# Mutating a nanobody against a Truepera HxlR regulator

The target was an HxlR-family transcriptional regulator from Truepera.

Target sequence: MPEKRSERERESARGVRAACGAGGHTPTCPVHASVNLLQEKWTLHIIRSLLAGDKGFNELGRDIGGCNPTTLAQRLERLEACGILSKTVTSTSPPRTRYALTEAGRDLQEVIRAISQWGERHLRR

Starting nanobody, numbered sequentially along the chain: EVQLQASGGGFVQPGGSLRLSCAASGATSNILIAGWFRQAPGKEREFVSAIMWREDDGHYYADSVKGRFTISRDNSKNTVYLQMNSLRAEDTATYYCAWFIRLSSSYSRMYWGQGTQVTVSS

Structure prediction before any mutation:
């Protein structure tokens, strides 16, 4: 049972409204909120790529293919704001940004696995 | 409010050069990436070039402009530049600067300039 519901509600509402493109009203349906986040082009591709390992910006762009860098930057910022991934700057010269899934982001592995299983059964190459 | 001022467009013959500038004013937060898009009449806006604002080696180009265009920045002036060399007729378009700026820990926004016309014709 939720013991810290008001805290969770504040964090969820702020993150979802600010980061996930919720409309002027605050729908509370978790499926609706999840689809709004995941439906943006490249988002599931980014998650799939990072499940295979942490990557820099250029590595992500190459692995995904076809995503211009301003769009990639926008998707990564939204995913960071939603708590799905984190970024760090390496101490190398030149410095590089590294992206990794958070615990919340890694939990989307089951969504990716379900998509993969459905695609293998129903979509031919 | 962030305002973008683009300049440097014009009329040039094939093989010629132009340098575009786009200065941001009013920005009070973290600039993430800045760049250029272009749109020819009847076509979709397409990516041209982008530069990461605080990372070295963050220079990106569309395949159609690699080797001919060079993006650069001056962080002290909040200005991005596009040096366009070896211009071709197919480079004719309205060029838009675009800035992606982090406004808070949970909010970032894309800003667009008004556009500057580049016309390449003999």
């Amino acid at each position: 049972m939720p013991e810290k519901r008001s805290e969770r509600e504040r964090e969820s509402a702020r993150g979802v409204r600010a980061a996930c493109g919720a409309g002027g009203h605050t729908p509370t349906c978790p499926v609706h909120a999840s689809v709004n986040l995941l439906q943006e082009k490249w988002t599931l591709h980014i998650i799939r790529s990072l499940l295979a390992g942490d990557k820099g910006f250029n590595e992500l762009g190459r692995d995904i293919g076809g995503c211009n860098p301003t769009t990639l930057a926008q998707r990564l910022e939204r995913l960071e704001a939603c708590g799905i991934l984190s970024k760090t700057v390496t101490s190398t010269s030149p410095p590089r940004t590294r992206y990794a899934l958070t615990e919340a982001g890694r939990d989307l592995q089951e969504v990716i696995r379900a998509i993969s299983q459905w695609g293998e059964r129903h979509l031919r190459r | 409010e962030v305002q973008l001022q683009a300049s440097g467009g014009g009329f040039v013959q094939p093989g010629g050069s132009l340098r575009l500038s786009c200065a941001a004013s009013g920005a009070t937060s973290n600039i993430l990436i800045a760049g250029w898009f272009r749109q020819a009449p009847g076509k979709e806006r397409e990516f041209v070039s982008a530069i990461m604002w605080r990372e070295d080696d963050g220079h990106y180009y569309a395949d159609s402009v690699k080797g001919r265009f060079t993006i650069s920045r001056d962080n002290s002036k909040n200005t991005v530049y596009l040096q366009m060399n070896s211009l071709r007729a197919e480079d004719t378009a309205t060029y838009y600067c675009a800035w992606f700026i982090r406004l808070s820990s949970s909010y970032s926004r894309m800003y667009w300039g008004q556009g500057t016309q580049v016309t390449v014709s003999s």

All structures and effects on binding were computed, and none was tested experimentally.

## The binder loops against target residues 69–81

Binding under I33L+E55Y+M110Y was predicted to be severely impaired. Binder I33 and M110 had both rested on target T70, while binder E55 hydrogen-bonded to target T97. The mutant could not be placed reliably, leaving it unclear which mutation did the damage.

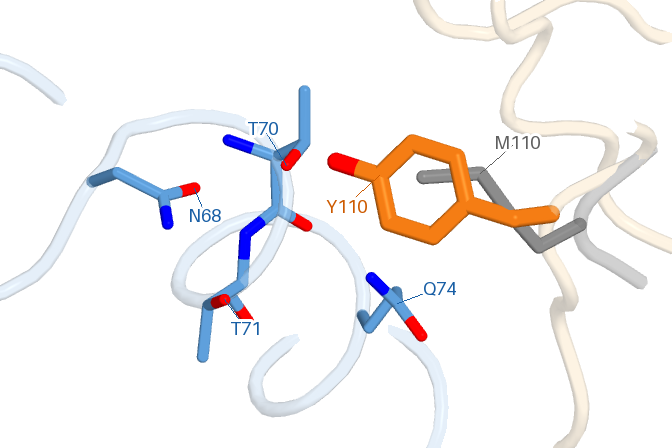
M110Y overlaid on the earlier pose near target T70 and Q74, with the old side chain gray, the new one orange and target residues blue. Dashes in these pictures mark polar contacts in a single prediction; the discussion ignores those that don't recur across predictions.

Carrying L32M+S105N+Y107S, the binder formed a much weaker modeled interaction than the running best, still the starting design. No convincing complex emerged. Binder S105 and Y107 had only grazed the target, whereas L32 lay against target E77, so the flexible methionine was a plausible suspect.

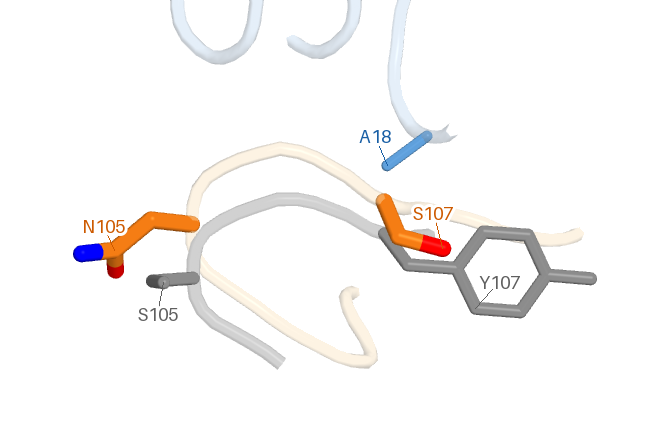
Y107S and S105N overlaid on the earlier pose near target A18.

The computed outlook for L32V+D57E+F100T was strongly negative, with no dependable pose. Binder L32 and F100 had together covered target A73, Q74 and E77, and shrinking both may have left that helix poorly packed. Glutamate kept the charge that had paired binder D57 with target R96, but lengthened its reach.

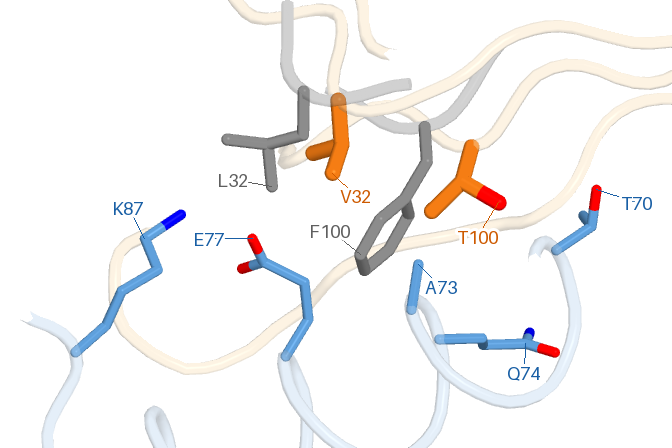
F100T and L32V beside target A73, Q74 and E77.

According to the prediction, I33N+S108R bound far worse than the running best and found no clear orientation. Asparagine put a polar amide where binder I33 had met target P69 and T70, probably a costly group to bury. Arginine added bulk and charge where binder S108 had just brushed target E77.

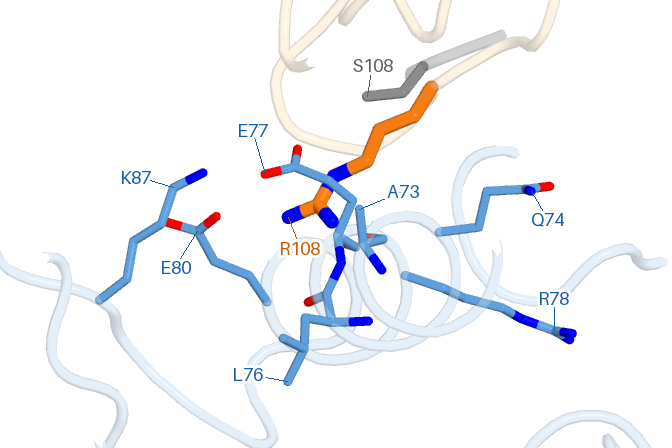
S108R overlaid on the earlier pose near target E77 and R78.

## CDR3 and the target's N-terminal segment

L32I+S106T was a predicted improvement and became the running best. Binder I32 kept leucine's contact with target E77. The pose shifted, and binder T106 made a backbone-to-backbone hydrogen bond with target A18, which serine had scarcely reached. Either β-branched side chain could have favored this arrangement.

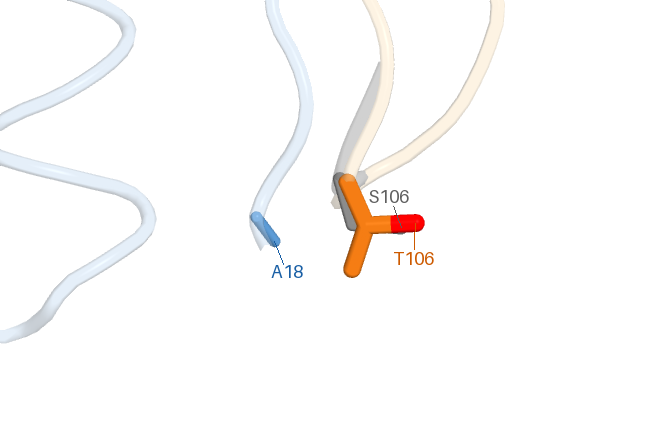
S106T near target A18, with the old binder overlaid on the new pose.

With D57E+R102T+S108Y, binding was expected to be badly compromised, and the complex was unresolved. Threonine could not replace the salt bridges from binder R102 to target E77 and E80, a likely cost. The other mutations altered binder D57, paired with target R96, and binder S108, by now hydrogen-bonded to target E77.

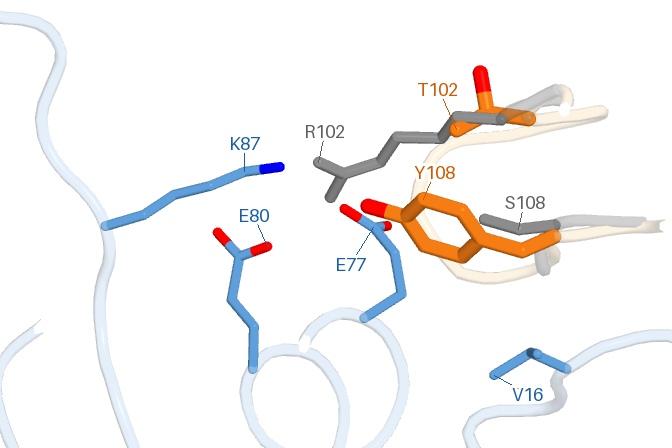
S108Y and R102T overlaid on the earlier pose near target V16, E77 and E80.

Modeled binding under I33M+Y107S was impaired. Binder M33 retained target P69 and T70 and also reached target F57, but serine gave up the packing of binder Y107 on target G15, V16 and R17. The pose moved, and binder S108 lost its hydrogen bond to target E77. The added contact apparently did not offset these losses.

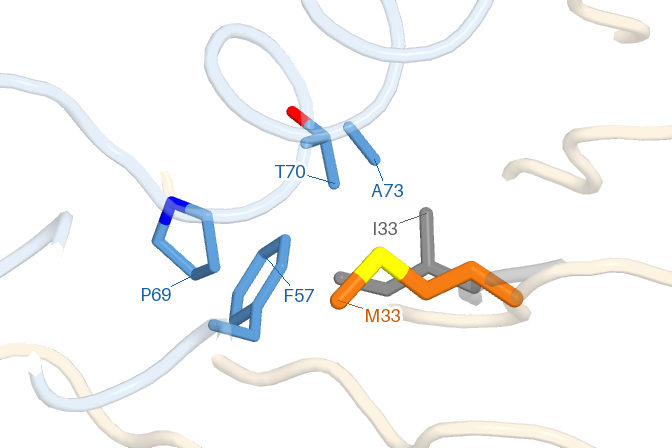
I33M among target F57, P69 and T70.

## The helix face at target A73 and Q74

Carrying S29F+F100L, the binder formed a stronger predicted interaction, and this mutant became the running best. Binder position 29 made no stable contact before or after. Binder L100 stayed on target A73 and Q74 but released V16 and E77, and in the shifted pose binder S108 packed against target E77. Leucine may have fitted the helix better, although an indirect effect of S29F remained possible.

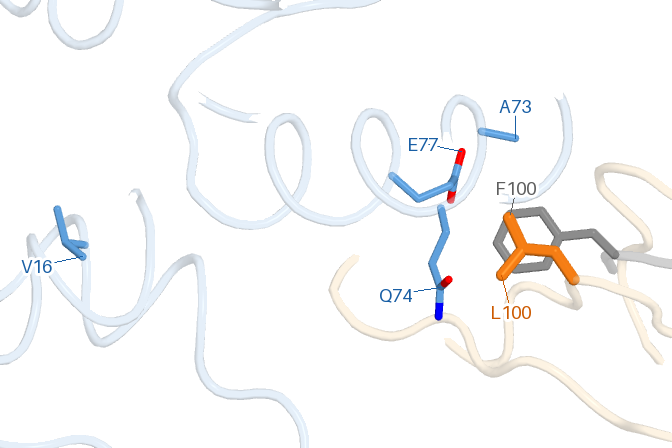
F100L beside target V16, A73, Q74 and E77.

For I32F+L100N+S108T, the computed outlook was sharply negative, and no trustworthy pose remained. Asparagine is close to leucine in size but polar, so it probably suited the methyl group of target A73 poorly. Enlarging binder I32 and S108 could also have crowded target E77, which both had touched.

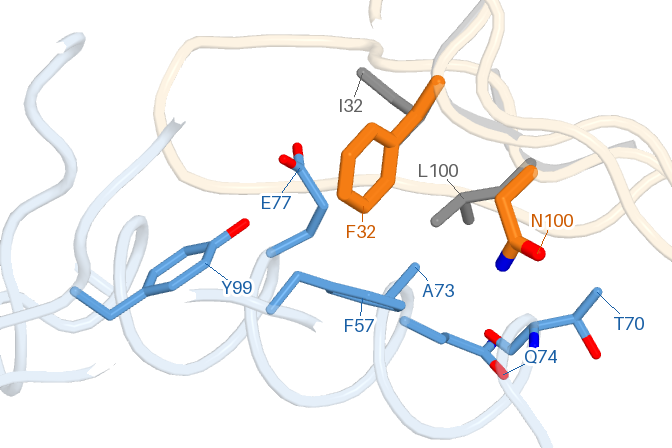
L100N and I32F overlaid on the earlier pose near target A73, Q74 and E77.

The prediction had L100M+Y107Q binding far worse than the running best. Binder M100 kept target Q74 but exchanged A73 for E77, while binder position 107 had no lasting contact as either residue. Losing the alanine may have mattered, but the contacts did not explain so large a drop.

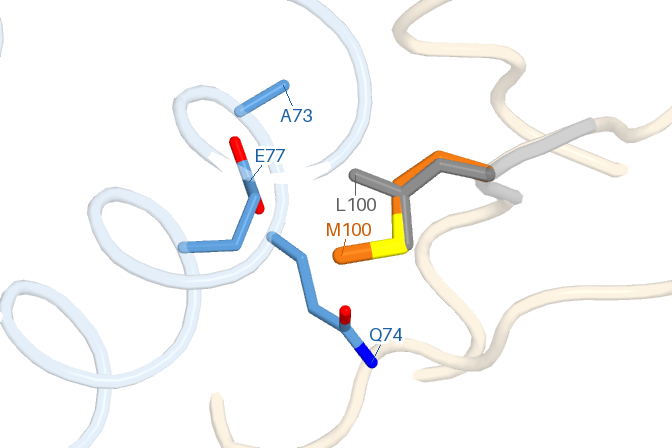
L100M beside target A73, Q74 and E77.

## CDR2 at the target's proline loop, and the CDR3 edge

A34V+D57F+Y107S was a probable improvement in the model and was carried forward as the running best. Binder position 57 traded a salt bridge with target R96 for packing on target P94, and aromatic rings often sit well against proline. Binder E55 packed against target P95 and T97 instead of hydrogen-bonding to T97, binder F37 gained target N68, and binder S108 lost its hydrogen bond to target E77. Binder positions 34 and 107 made no persistent contact, so D57F offered the most direct explanation, though it was not tested alone.

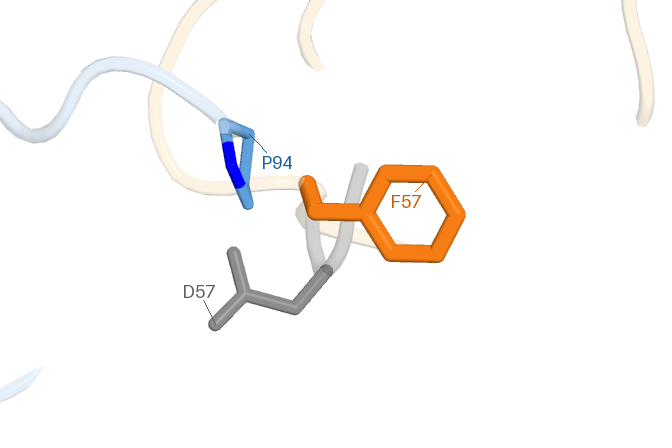
D57F at target P94, with the old binder overlaid on the new pose.

With F57M+T106Y, binding was expected to suffer. Binder Y106 reached target G15, but binder M57 no longer held target P94. Binder F37, E55 and D56 also lost packing on target N68, P95 and T97, respectively, suggesting that CDR2 had loosened.

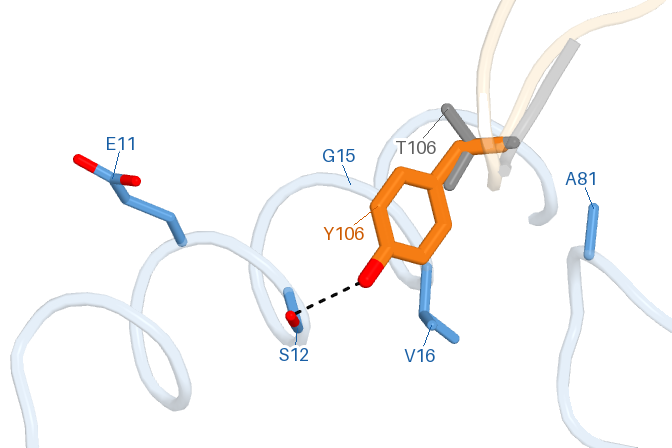
T106Y near target G15, V16 and A81.

Predicted binding under E55Y+S104M was essentially preserved, and the running best stayed unchanged. Binder Y55 lay against target V89, P95 and T97 just as glutamate had, suggesting that charge was dispensable there, and binder position 104 remained without a stable contact. Binder S108 regained its hydrogen bond to target E77, while binder D56 lost packing on target T97.

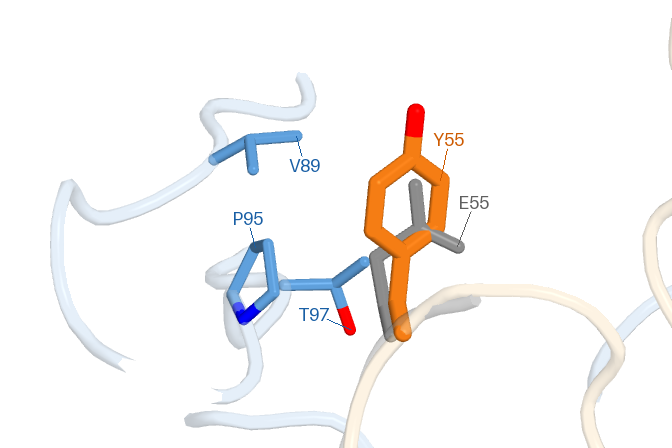
E55Y against target V89, P95 and T97.

## CDR3 on the helix and CDR2 on the loop

Carrying F57D+L100N+R102Y, the binder formed a far weaker computed interaction than the running best and could not be positioned with confidence. The mutations removed the ring on target P94, the leucine on target A73 and Q74, and the positive charge facing target E77 and E80. Any of these could have contributed.

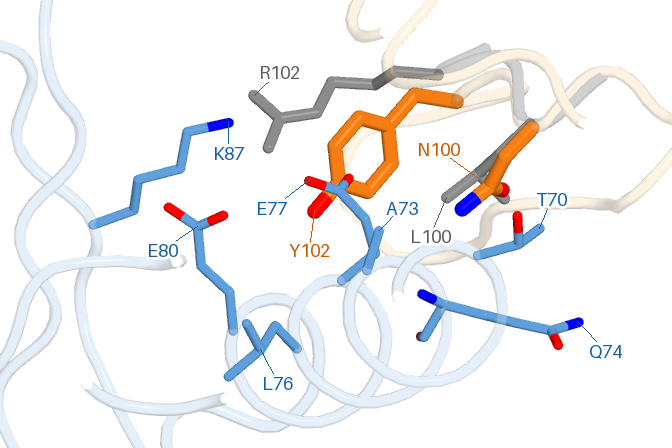
R102Y and L100N overlaid on the earlier pose near target A73, E77 and E80.

The predicted outlook for L100Y+S108V was very poor, again without a credible complex. Tyrosine put a bulky ring where binder L100 had met target A73 and Q74, and valine replaced a small hydroxyl side chain beside target E77. Together they may have crowded the helix.

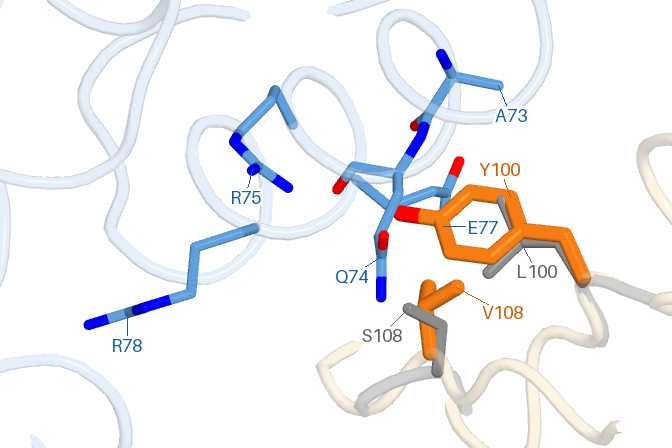
L100Y and S108V overlaid on the earlier pose near target A73, Q74 and E77.

According to the prediction, F57Y+L100Y bound worse than the running best. Binder Y57 kept target P94, binder Y100 spanned target A73, Q74 and E77, and binder S108 recovered its hydrogen bond to E77. However, binder F37, E55 and M110 lost packing on target N68, P95 and T70, respectively. Since a pose survived here, S108V probably contributed to the preceding mutant's larger decline.

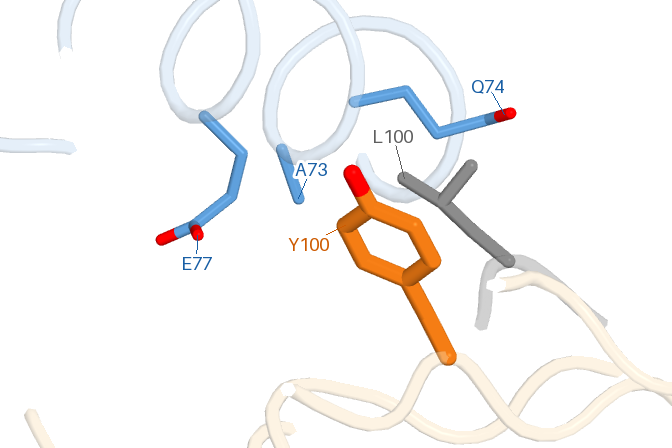
L100Y beside target A73, Q74 and E77.

## The whole interface

The overall best design carried S29F+L32I+A34V+D57F+F100L+S106T+Y107S. It was predicted to bind far better than the start, with a confidently modeled interface.

Final sequence: EVQLQASGGGFVQPGGSLRLSCAASGATFNIIIVGWFRQAPGKEREFVSAIMWREDFGHYYADSVKGRFTISRDNSKNTVYLQMNSLRAEDTATYYCAWLIRLSSTSSRMYWGQGTQVTVSS

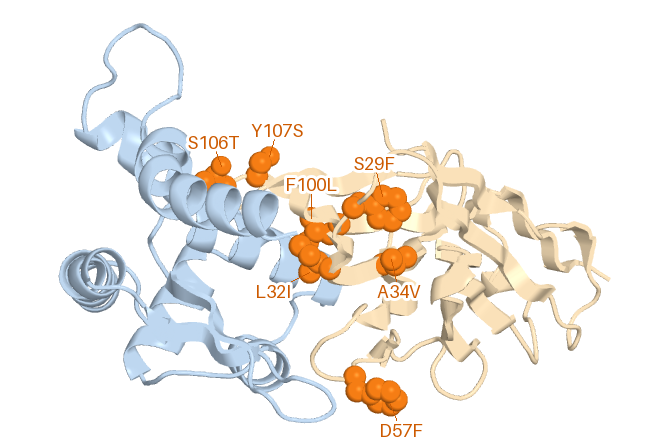
The final complex, with the target pale blue, the binder pale orange and side chains that differ from the start as orange spheres.

Because mutations always came in groups, preferences at single positions remained inferences. Along the target helix, the predictions favored branched aliphatic binder residues: I32 on target E77, I33 on P69, T70 and A73, and L100 on A73 and Q74. They also favored keeping positively charged binder R102 against target E77 and E80, and small, polar binder S108 beside E77. Binder F37, F47 and M110 completed the packing around target N68 to T70, while binder M52 and Y60 covered target F57, with Y60 also hydrogen-bonding to target N58.

At the target's proline loop, the predictions favored phenylalanine at binder position 57 against target P94, alongside binder D56 hydrogen-bonding to target P95 and T97. In that setting, binder position 55 accepted glutamate or tyrosine. The predictions disfavored mutants that made binder positions 33 or 100 polar, put methionine at 32, 33, 57 or 100, enlarged S108, or removed the charge of R102.